Scientist: How does a small helical binder satisfy a site that mixes oily side chains with charges and exposed backbone? The target is a heme NO-binding domain-containing protein from Pseudomonadota.

Its sequence is: MKGIVFTEFIELVEDTFSMDMVDDILDDCDLDSGGAYTSVGLYDYNEMLQLVGALSKRSDTPIPDLLHVFGKHLIYKFSSNFSSMFEAAPDAFTFLEGIDNHVHLEVRKLYPDAELPQLGTERPDANTLLMHYQSNRPFAELAYGLMSGAIDYFGEAIEIIREDENTDGTVQTFILKKAG

The starting 65-residue minibinder is: MTEEEKIKLLLRRLKEAIKKAEENGDIEKKVELIWLTMAYFYISDILEGFDVDLALKVAENIIND

Predicted structure:
């Protein structure tokens, strides 16, 4: 996991709670990085799980709610850093499909039988997008936050229905349906 | 090279390729390179993990097309 994800998380905790909360959650954790993140560094995603867990305990906020809020925040930050891409996408479905299509298609050209990253998309009709999350990372709630943030960016009336979830957040199907 | 050094090199090359595509008026390549950068380096890294060597191969195919 790239260090910018950690620096954005720490900044969000400081802005939402306090610098004292940041210091407290860093002290609660056993981080191989020592909590000294650089935006271009590489770090174990389990450090993020530790930080979110520590914040959950200290803030009395469920981990799923914290991951959801963080996912929405990340999309907000990405819309600033990649504004031309968000502006070029005609709607939320095209944007979300683009995450799957631009990487997974190119990977399959090189490795036709490869097991691909676990965020896949299907478009059964014009008003429905299926998004399939399956990963060894327990970030289904984070994926939900990212999708919600993208829908908010495009200002569309889209309902997200969650199915096929498991208890540890590693498997989730999202059914995105346009209103009307 | 270390994985961090590979990432720094790849991001520099992507930025240069995006700038070159823009200067040449190649809007489709510019859009594809920006999607690769966001989808692979940010969203997939967060949710699923990041394979630097695979990302390098994908990027080389797009840049050299």
């Amino acid at each position: 996991m790239k260090g910018i994800v950690f620096t954005e998380f720490i900044e969000l905790v400081e802005d939402t709670f306090s610098m004292d909360m940041v210091d407290d959650i860093l002290d609660d954790c056993d981080l191989d990085s020592g909590g000294a993140y650089t935006s271009v560094g590489l770090y174990d995603y389990n450090e993020m799980l530790q930080l979110v867990g520590a914040l959950s305990k200290r803030s009395d906020t469920p981990i799923p709610d914290l991951l959801h809020v963080f996912g929405k925040h990340l999309i907000y930050k990405f819309s600033s850093n990649f504004s031309s891409m968000f502006e070029a996408a005609p709607d939320a479905f095209t944007f979300l499909e683009g995450i799957d299509n631009h990487v997974h298609l190119e990977v399959r050209k090189l490795y036709p039988d490869a097991e691909l990253p676990q965020l896949g998309t299907e478009r059964p009709d014009a008003n429905t997008l299926l998004m399939h999350y399956q990963s060894n990372r327990p970030f289904a709630e984070l994926a939900y936050g990212l999708m919600s943030g993208a829908i908010d960016y495009f200002g569309e009336a889209i309902e997200i229905i969650r199915e096929d979830e498991n208890t540890d957040g590693t498997v989730q199907t999202f059914i995105l349906k346009k209103a009307g | 090279m270390t994985e961090e050094e590979k990432i720094k090199l790849l991001l520099r090359r992507l930025k240069e390729a995006i700038k070159k595509a823009e200067e040449n008026g190649d809007i489709e390549k510019k859009v594809e390179l920006i999607w690769l950068t966001m989808a692979y380096f940010y969203i997939s890294d967060i949710l699923e993990g990041f394979d630097v060597d695979l990302a390098l191969k994908v990027a080389e195919n797009i840049i050299n097309d």

Colleague: It has to cover nonpolar surface without leaving polar groups stranded. Every structure and binding verdict here is computed, not measured.

Scientist: Take the start as the baseline. If it acquires D45E, which way does binding move?

Colleague: Probably nowhere. In the binder's second helix, Asp45 forms a salt bridge with the target's Lys2. The longer glutamate pairs with target Arg137 instead, while still hydrogen-bonding to the Lys2 backbone. The trade appears even, so Asp45 stays.

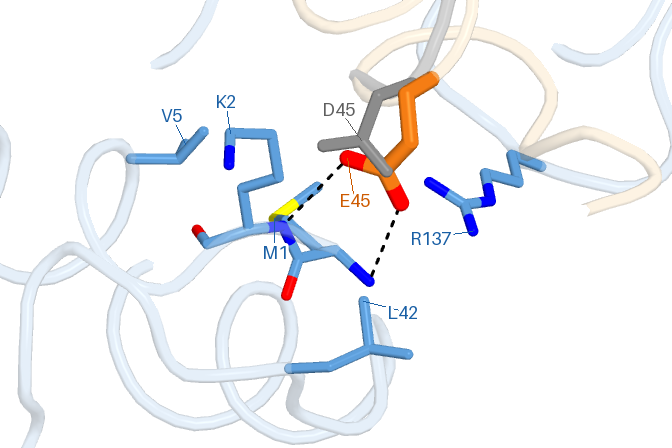
D45E near target Met1, Lys2 and Arg137, with the old side chain gray, the new one orange and target residues blue. In every panel, a dashed line is a polar contact in that particular model; the discussion ignores those that don't recur across predictions.

Scientist: Does the M38K mutant bind less or more avidly?

Colleague: Less avidly, by prediction. The binder's Met38 nestles among target Phe78, Phe82, Met85, Phe86 and Phe95. The mutant has no reliable placement, but burying a charge in that oily cluster is plausibly costly.

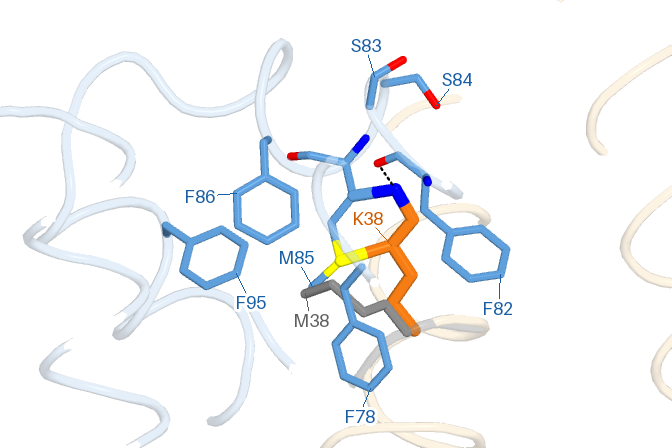
M38K with target Phe78, Phe82, Met85 and Phe95.

Scientist: Is W35E an improvement?

Colleague: No, a predicted regression. Trp35, also in the binder's second helix, spreads across target Met85, Phe95, Gly98, Ile99 and His102. Where glutamate would sit is uncertain, but a smaller, charged side chain seems a poor substitute for that broad ring.

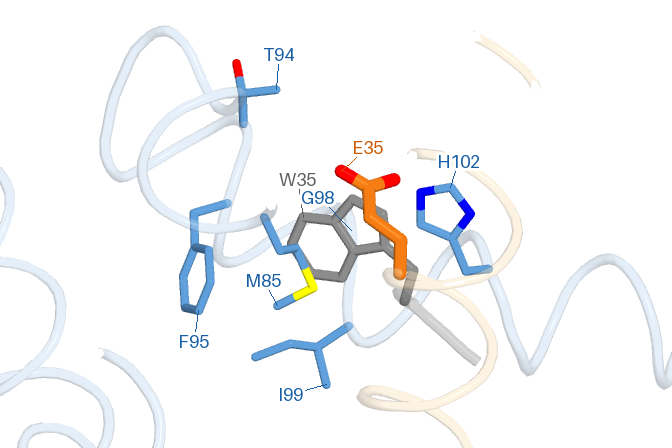
W35E laid onto the earlier pose, with target Met85, Phe95, Ile99 and His102.

Scientist: Would E3Q/M38W/D45M compromise the hold?

Colleague: Yes, the predicted hold loosens. In the baseline, binder Glu3 touches target Leu42, Met38 occupies the phenylalanine cluster, and Asp45 pairs with target Lys2. Tryptophan may crowd the cluster, and methionine cannot form a salt bridge, but with no dependable pose and the swaps made together, none can be singled out.

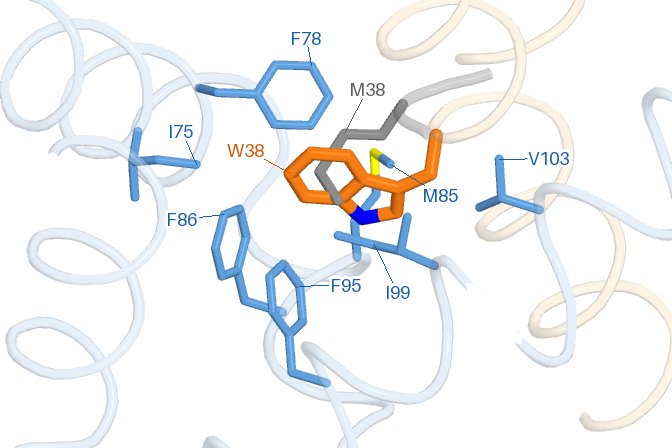
M38W with target Phe78, Met85, Phe86 and Phe95.

Scientist: Would W35V/L47D/N61L bind more weakly or more strongly?

Colleague: More weakly, the model suggests, without settling on a pose. The binder loses its broad Trp35 ring and changes Asn61, which touches target Leu110. It also puts a charge where Leu47 meets target Tyr133, Leu142, Ala143 and Leu146. Lost nonpolar contact is a reasonable guess at the cause.

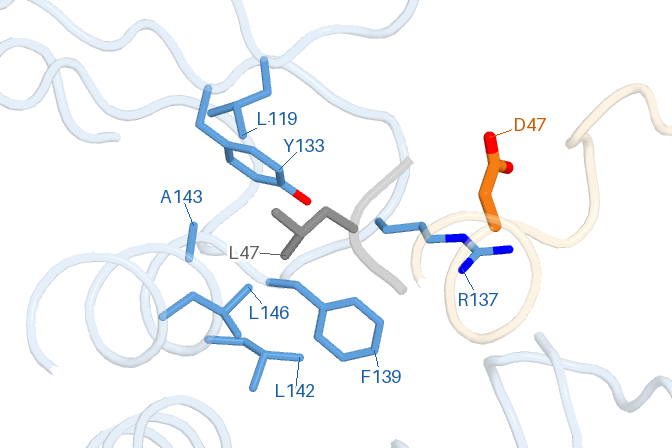
L47D laid onto the earlier pose, with target Tyr133, Leu142 and Leu146.

Scientist: Suppose the baseline takes D45W. Where does binding go?

Colleague: Downward, by prediction, and the placement is unresolved. Both aspartate and glutamate at this binder position find a positive partner on the target. Tryptophan offers bulk and no charge, which may explain the loss.

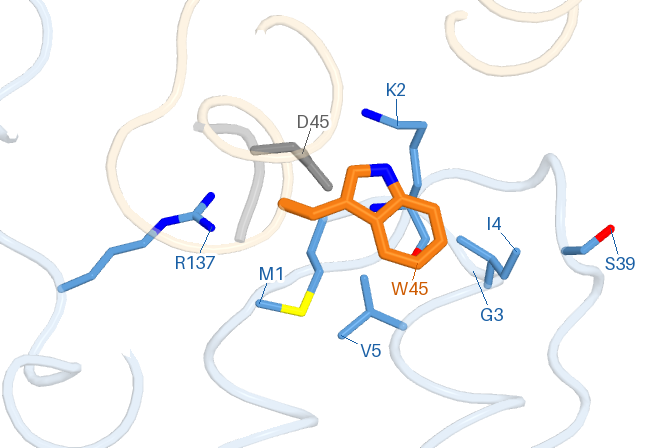
D45W laid onto the earlier pose, with target Met1, Lys2 and Arg137.

Scientist: Is E32R/A39Y/E48G less or more avid?

Colleague: Far more avid, as modelled, and it becomes the baseline. Binder Glu32 sits near the like charge of target Glu106, whereas Arg32 forms a salt bridge with it, despite target Lys109 nearby. Binder Ala39 touches target Ile99, while Tyr39 reaches Asp100 and Val103. In the binder's loop, Gly48 gives up glutamate's hydrogen bonds to the backbone of target Gln118 and Leu119, perhaps in exchange for flexibility. The charge reversal is an attractive explanation, but the gain belongs to the set.

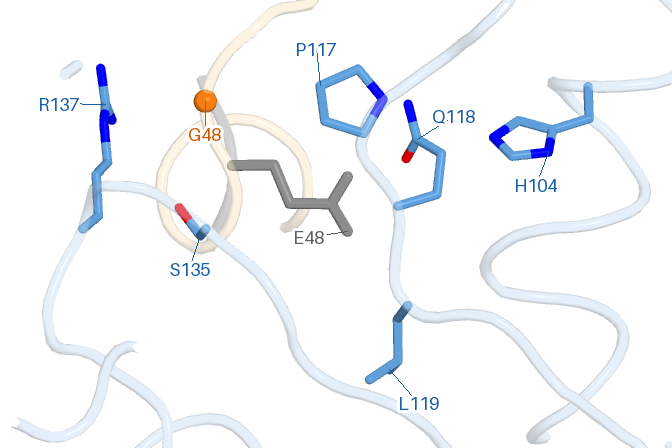
E48G with target Pro117, Gln118, Leu119 and Arg137.

Scientist: Does L47N improve on that?

Colleague: No, predicted binding is neither better nor worse. Binder Leu47 now lies against target Gln118, Leu119 and Tyr133, and its backbone bonds to Ser135. Asparagine replaces these contacts with a hydrogen bond to the Gln118 backbone, which may compensate. Leucine stays.

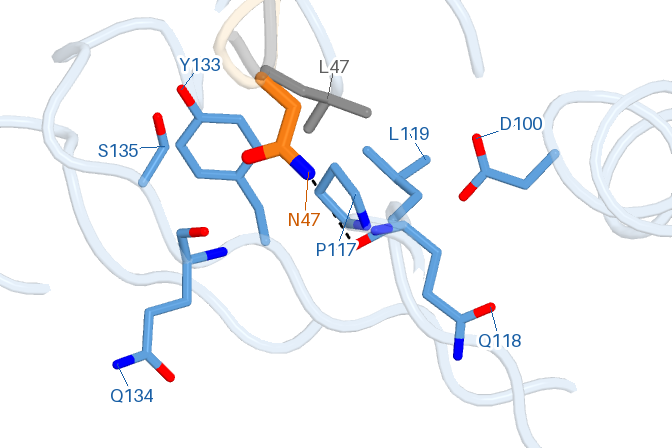
L47N with target Gln118, Leu119, Tyr133 and Ser135.

Scientist: Is I46L/K57W/N61L likely to loosen the grip?

Colleague: Yes, the predicted loss is large. Binder Ile46 contacts target Leu142 and bonds through its backbone to Tyr133. In the binder's third helix, Lys57 hydrogen-bonds to target Tyr111 and Asn61 touches target Leu110. The swaps alter shape and remove polar groups, but no trustworthy pose shows which matters.

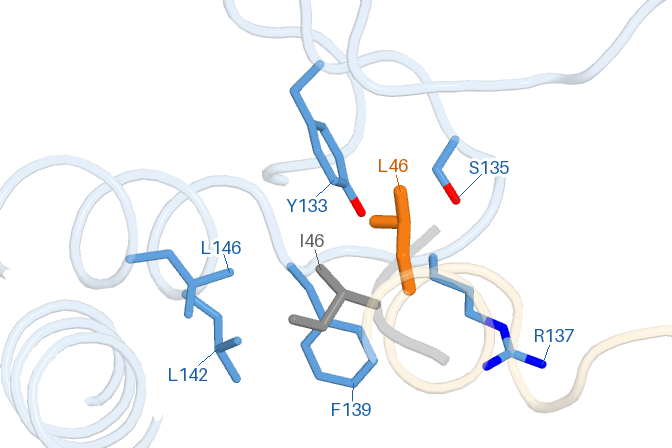
I46L laid onto the earlier pose, with target Tyr133, Phe139 and Leu142.

Scientist: Weaker or stronger with L36D?

Colleague: Weaker, in the prediction. Binder Leu36 only grazes target Val103, and aspartate finds no lasting partner, so direct contacts explain little. Aspartate may destabilize the helix, and the neighboring Trp35 loses a hydrogen bond to target His102.

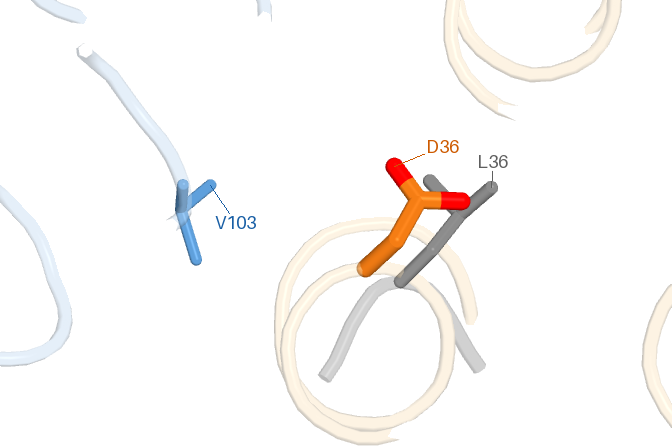
L36D with target Val103.

Scientist: Which way would W35Y move binding?

Colleague: It is expected to stay flat. The binder's tyrosine keeps contact with target Met85, Gly98 and His102, but loses Phe95, Ile99 and the His102 hydrogen bond. Set beside the glutamate result, that suggests an aromatic face is what counts. Trp35 stays.

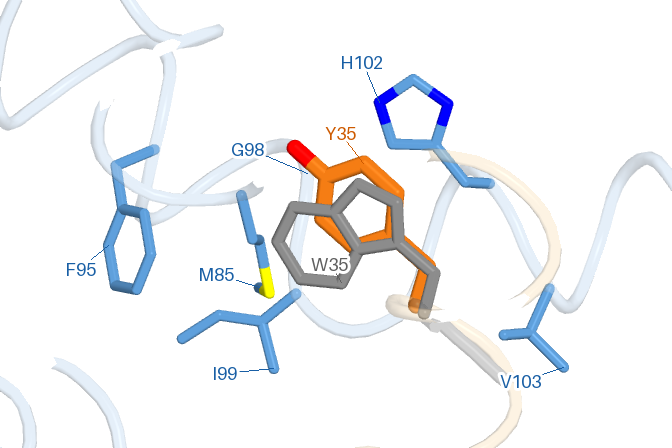
W35Y with target Met85, Gly98 and His102.

Scientist: Does L11R bind less or more avidly than the baseline?

Colleague: More avidly, by prediction, and it is carried forward. Leu11, in the binder's first helix, just brushes target Val40. Arginine rests against that valine and hydrogen-bonds to target Ser39, so its long stem and polar tip both appear useful.

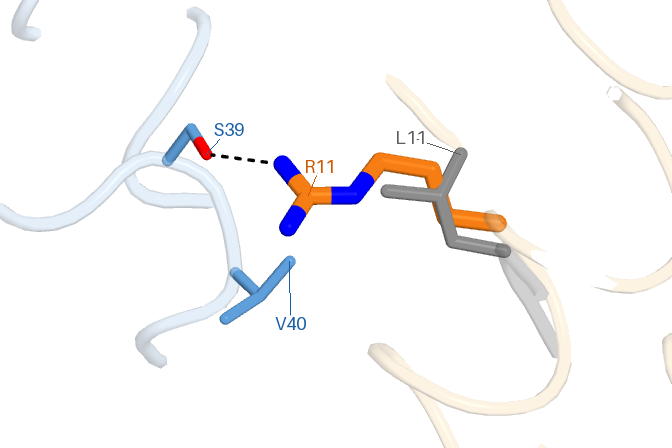
L11R with target Ser39 and Val40.

Scientist: Is L47A a step up?

Colleague: No, modelled binding is about level, so leucine remains. Binder Ala47 loses target Leu119 but keeps Gln118, Tyr133 and the backbone bond to Ser135. As with asparagine, a large oily side chain seems dispensable in this setting.

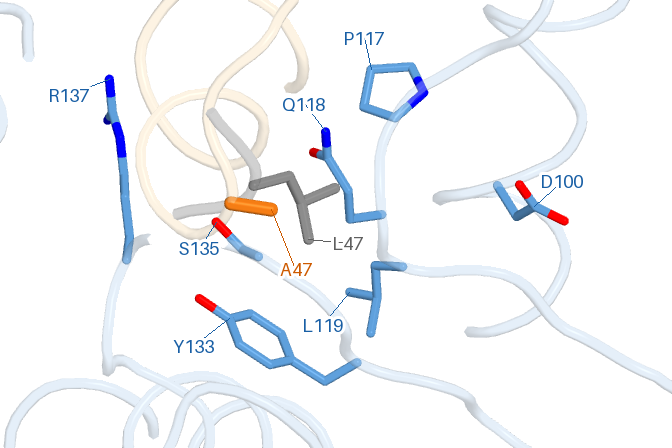
L47A with target Gln118, Leu119, Tyr133 and Ser135.

Scientist: Would I34E compromise the hold?

Colleague: Unlikely; the predicted hold tightens, and this mutant becomes the baseline. Binder Ile34 leans on target Phe82 and Met85. Glutamate keeps both, adds Ser84, and hydrogen-bonds to the backbone of Ser84 and Met85. Its carboxylate probably satisfies backbone amides, which isoleucine cannot do.

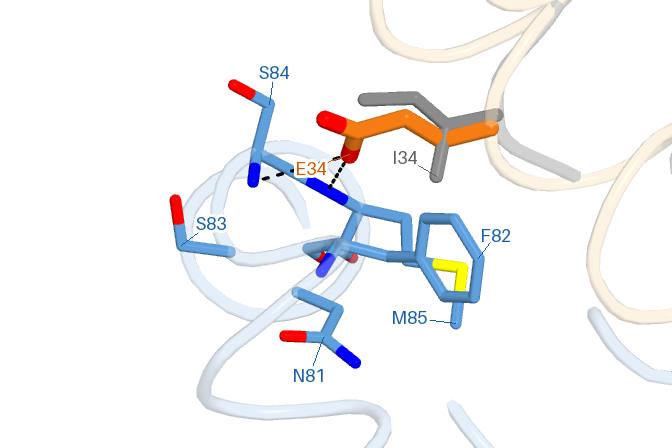
I34E with target Phe82, Ser84 and Met85.

Scientist: Is R11M/Y39Q/F41L weaker or stronger?

Colleague: Roughly equal, as computed, so the baseline stands. Binder Met11 loses target Ser39 and Val40. Binder Gln39 keeps target Val103 but drops tyrosine's hydrogen bond to the Pro117 backbone, and Leu41 only skims target Lys2 and Ile4, where phenylalanine sits snugly. New contacts elsewhere, including binder Ile18 with target Phe82, may offset the losses.

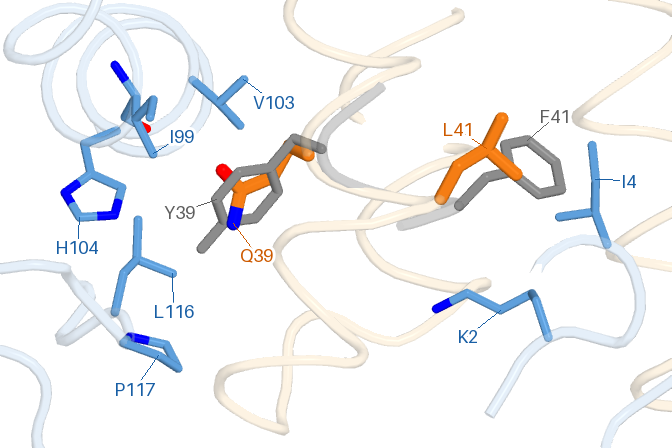
Y39Q and F41L with target Lys2, Ile4, Val103 and Pro117.

Scientist: If the baseline acquires Y39V/S44E/G49F, where does binding head?

Colleague: Downward, the prediction says. Binder Ser44 and Gly49 hardly reach the target, whereas Glu44 pairs with target Lys2 and Phe49 meets target Pro117. However, binder Val39 lacks the bond to Pro117, and Leu47 loses target Gln118 and Ser135. Replacing a loop glycine may strain the backbone, though no swap is isolated.

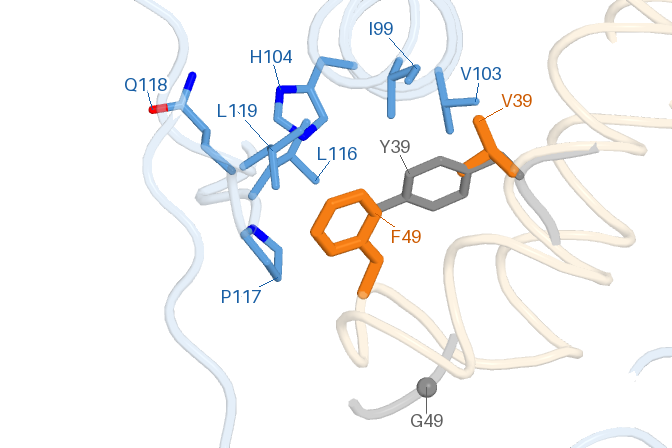
Y39V and G49F with target Val103, Pro117 and Gln118.

Scientist: And is K8Y less or more avid?

Colleague: Equally avid, as modelled. Either side chain on the binder's first helix rests against target Val40, so the ring apparently adds nothing. Lys8 stays.

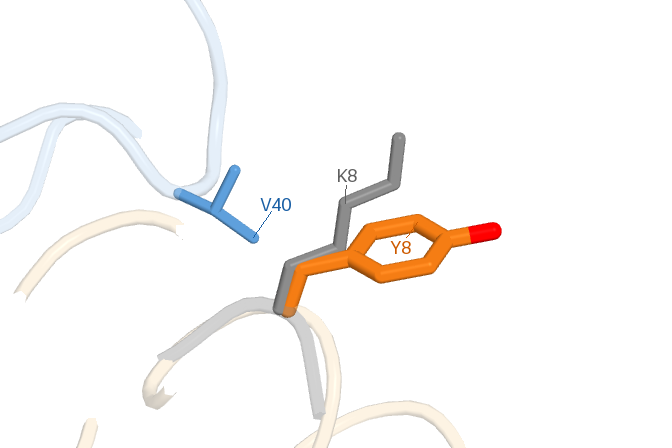
K8Y with target Val40.

Scientist: Does R32K/M38S/Y39V improve binding?

Colleague: No, it is a large predicted regression. Binder Lys32 preserves the salt bridge to target Glu106. Binder Ser38 still touches target Phe82 and Met85 but loses Phe78, while Val39 keeps target Val103 without the Pro117 bond. Shrinking two neighbors may leave the interface underfilled, though each swap's share is unknown.

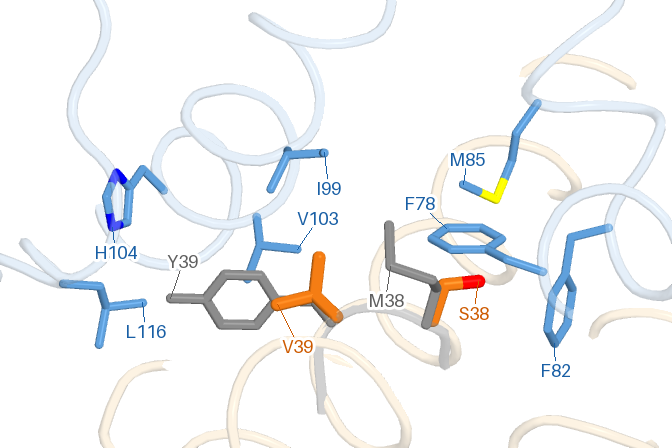
M38S and Y39V with target Phe78, Phe82, Met85 and Val103.

Scientist: Which design ranks best overall?

Colleague: The one carrying L11R/E32R/I34E/A39Y/E48G. It is predicted to bind far better than the start, with a confidently modelled interface.

Its sequence is: MTEEEKIKLLRRRLKEAIKKAEENGDIEKKVRLEWLTMYYFYISDILGGFDVDLALKVAENIIND

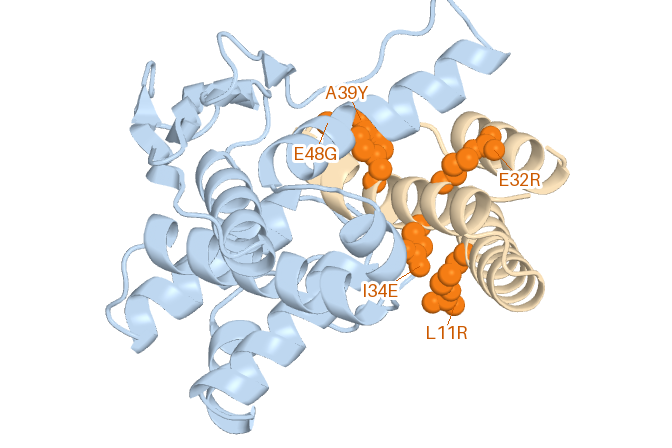
The whole final complex, with the target pale blue, the binder pale orange and side chains that differ from the start as orange spheres.

Scientist: So what does this target want from a binder?

Colleague: The predictions favor a nonpolar center on the binder's second helix: an aromatic ring at 35 against target Met85 and His102, and methionine at 38 against Phe78 and Phe82. Around it they favor polar side chains with partners: an acid at 45 near target Lys2 and Arg137, glutamate at 34 for the backbone of target Ser84 and Met85, and arginine at 11 for target Ser39. Binder Arg32, facing target Glu106, is favored as a set with Tyr39 and Gly48. Binder position 8 tolerates change, as does 47 once that set is present.

They disfavor lysine at 38, acids at 35 or 36, and tryptophan at 45. They also warn against the combinations that shrink 38 and 39, or that alter 46 along with 57 and 61.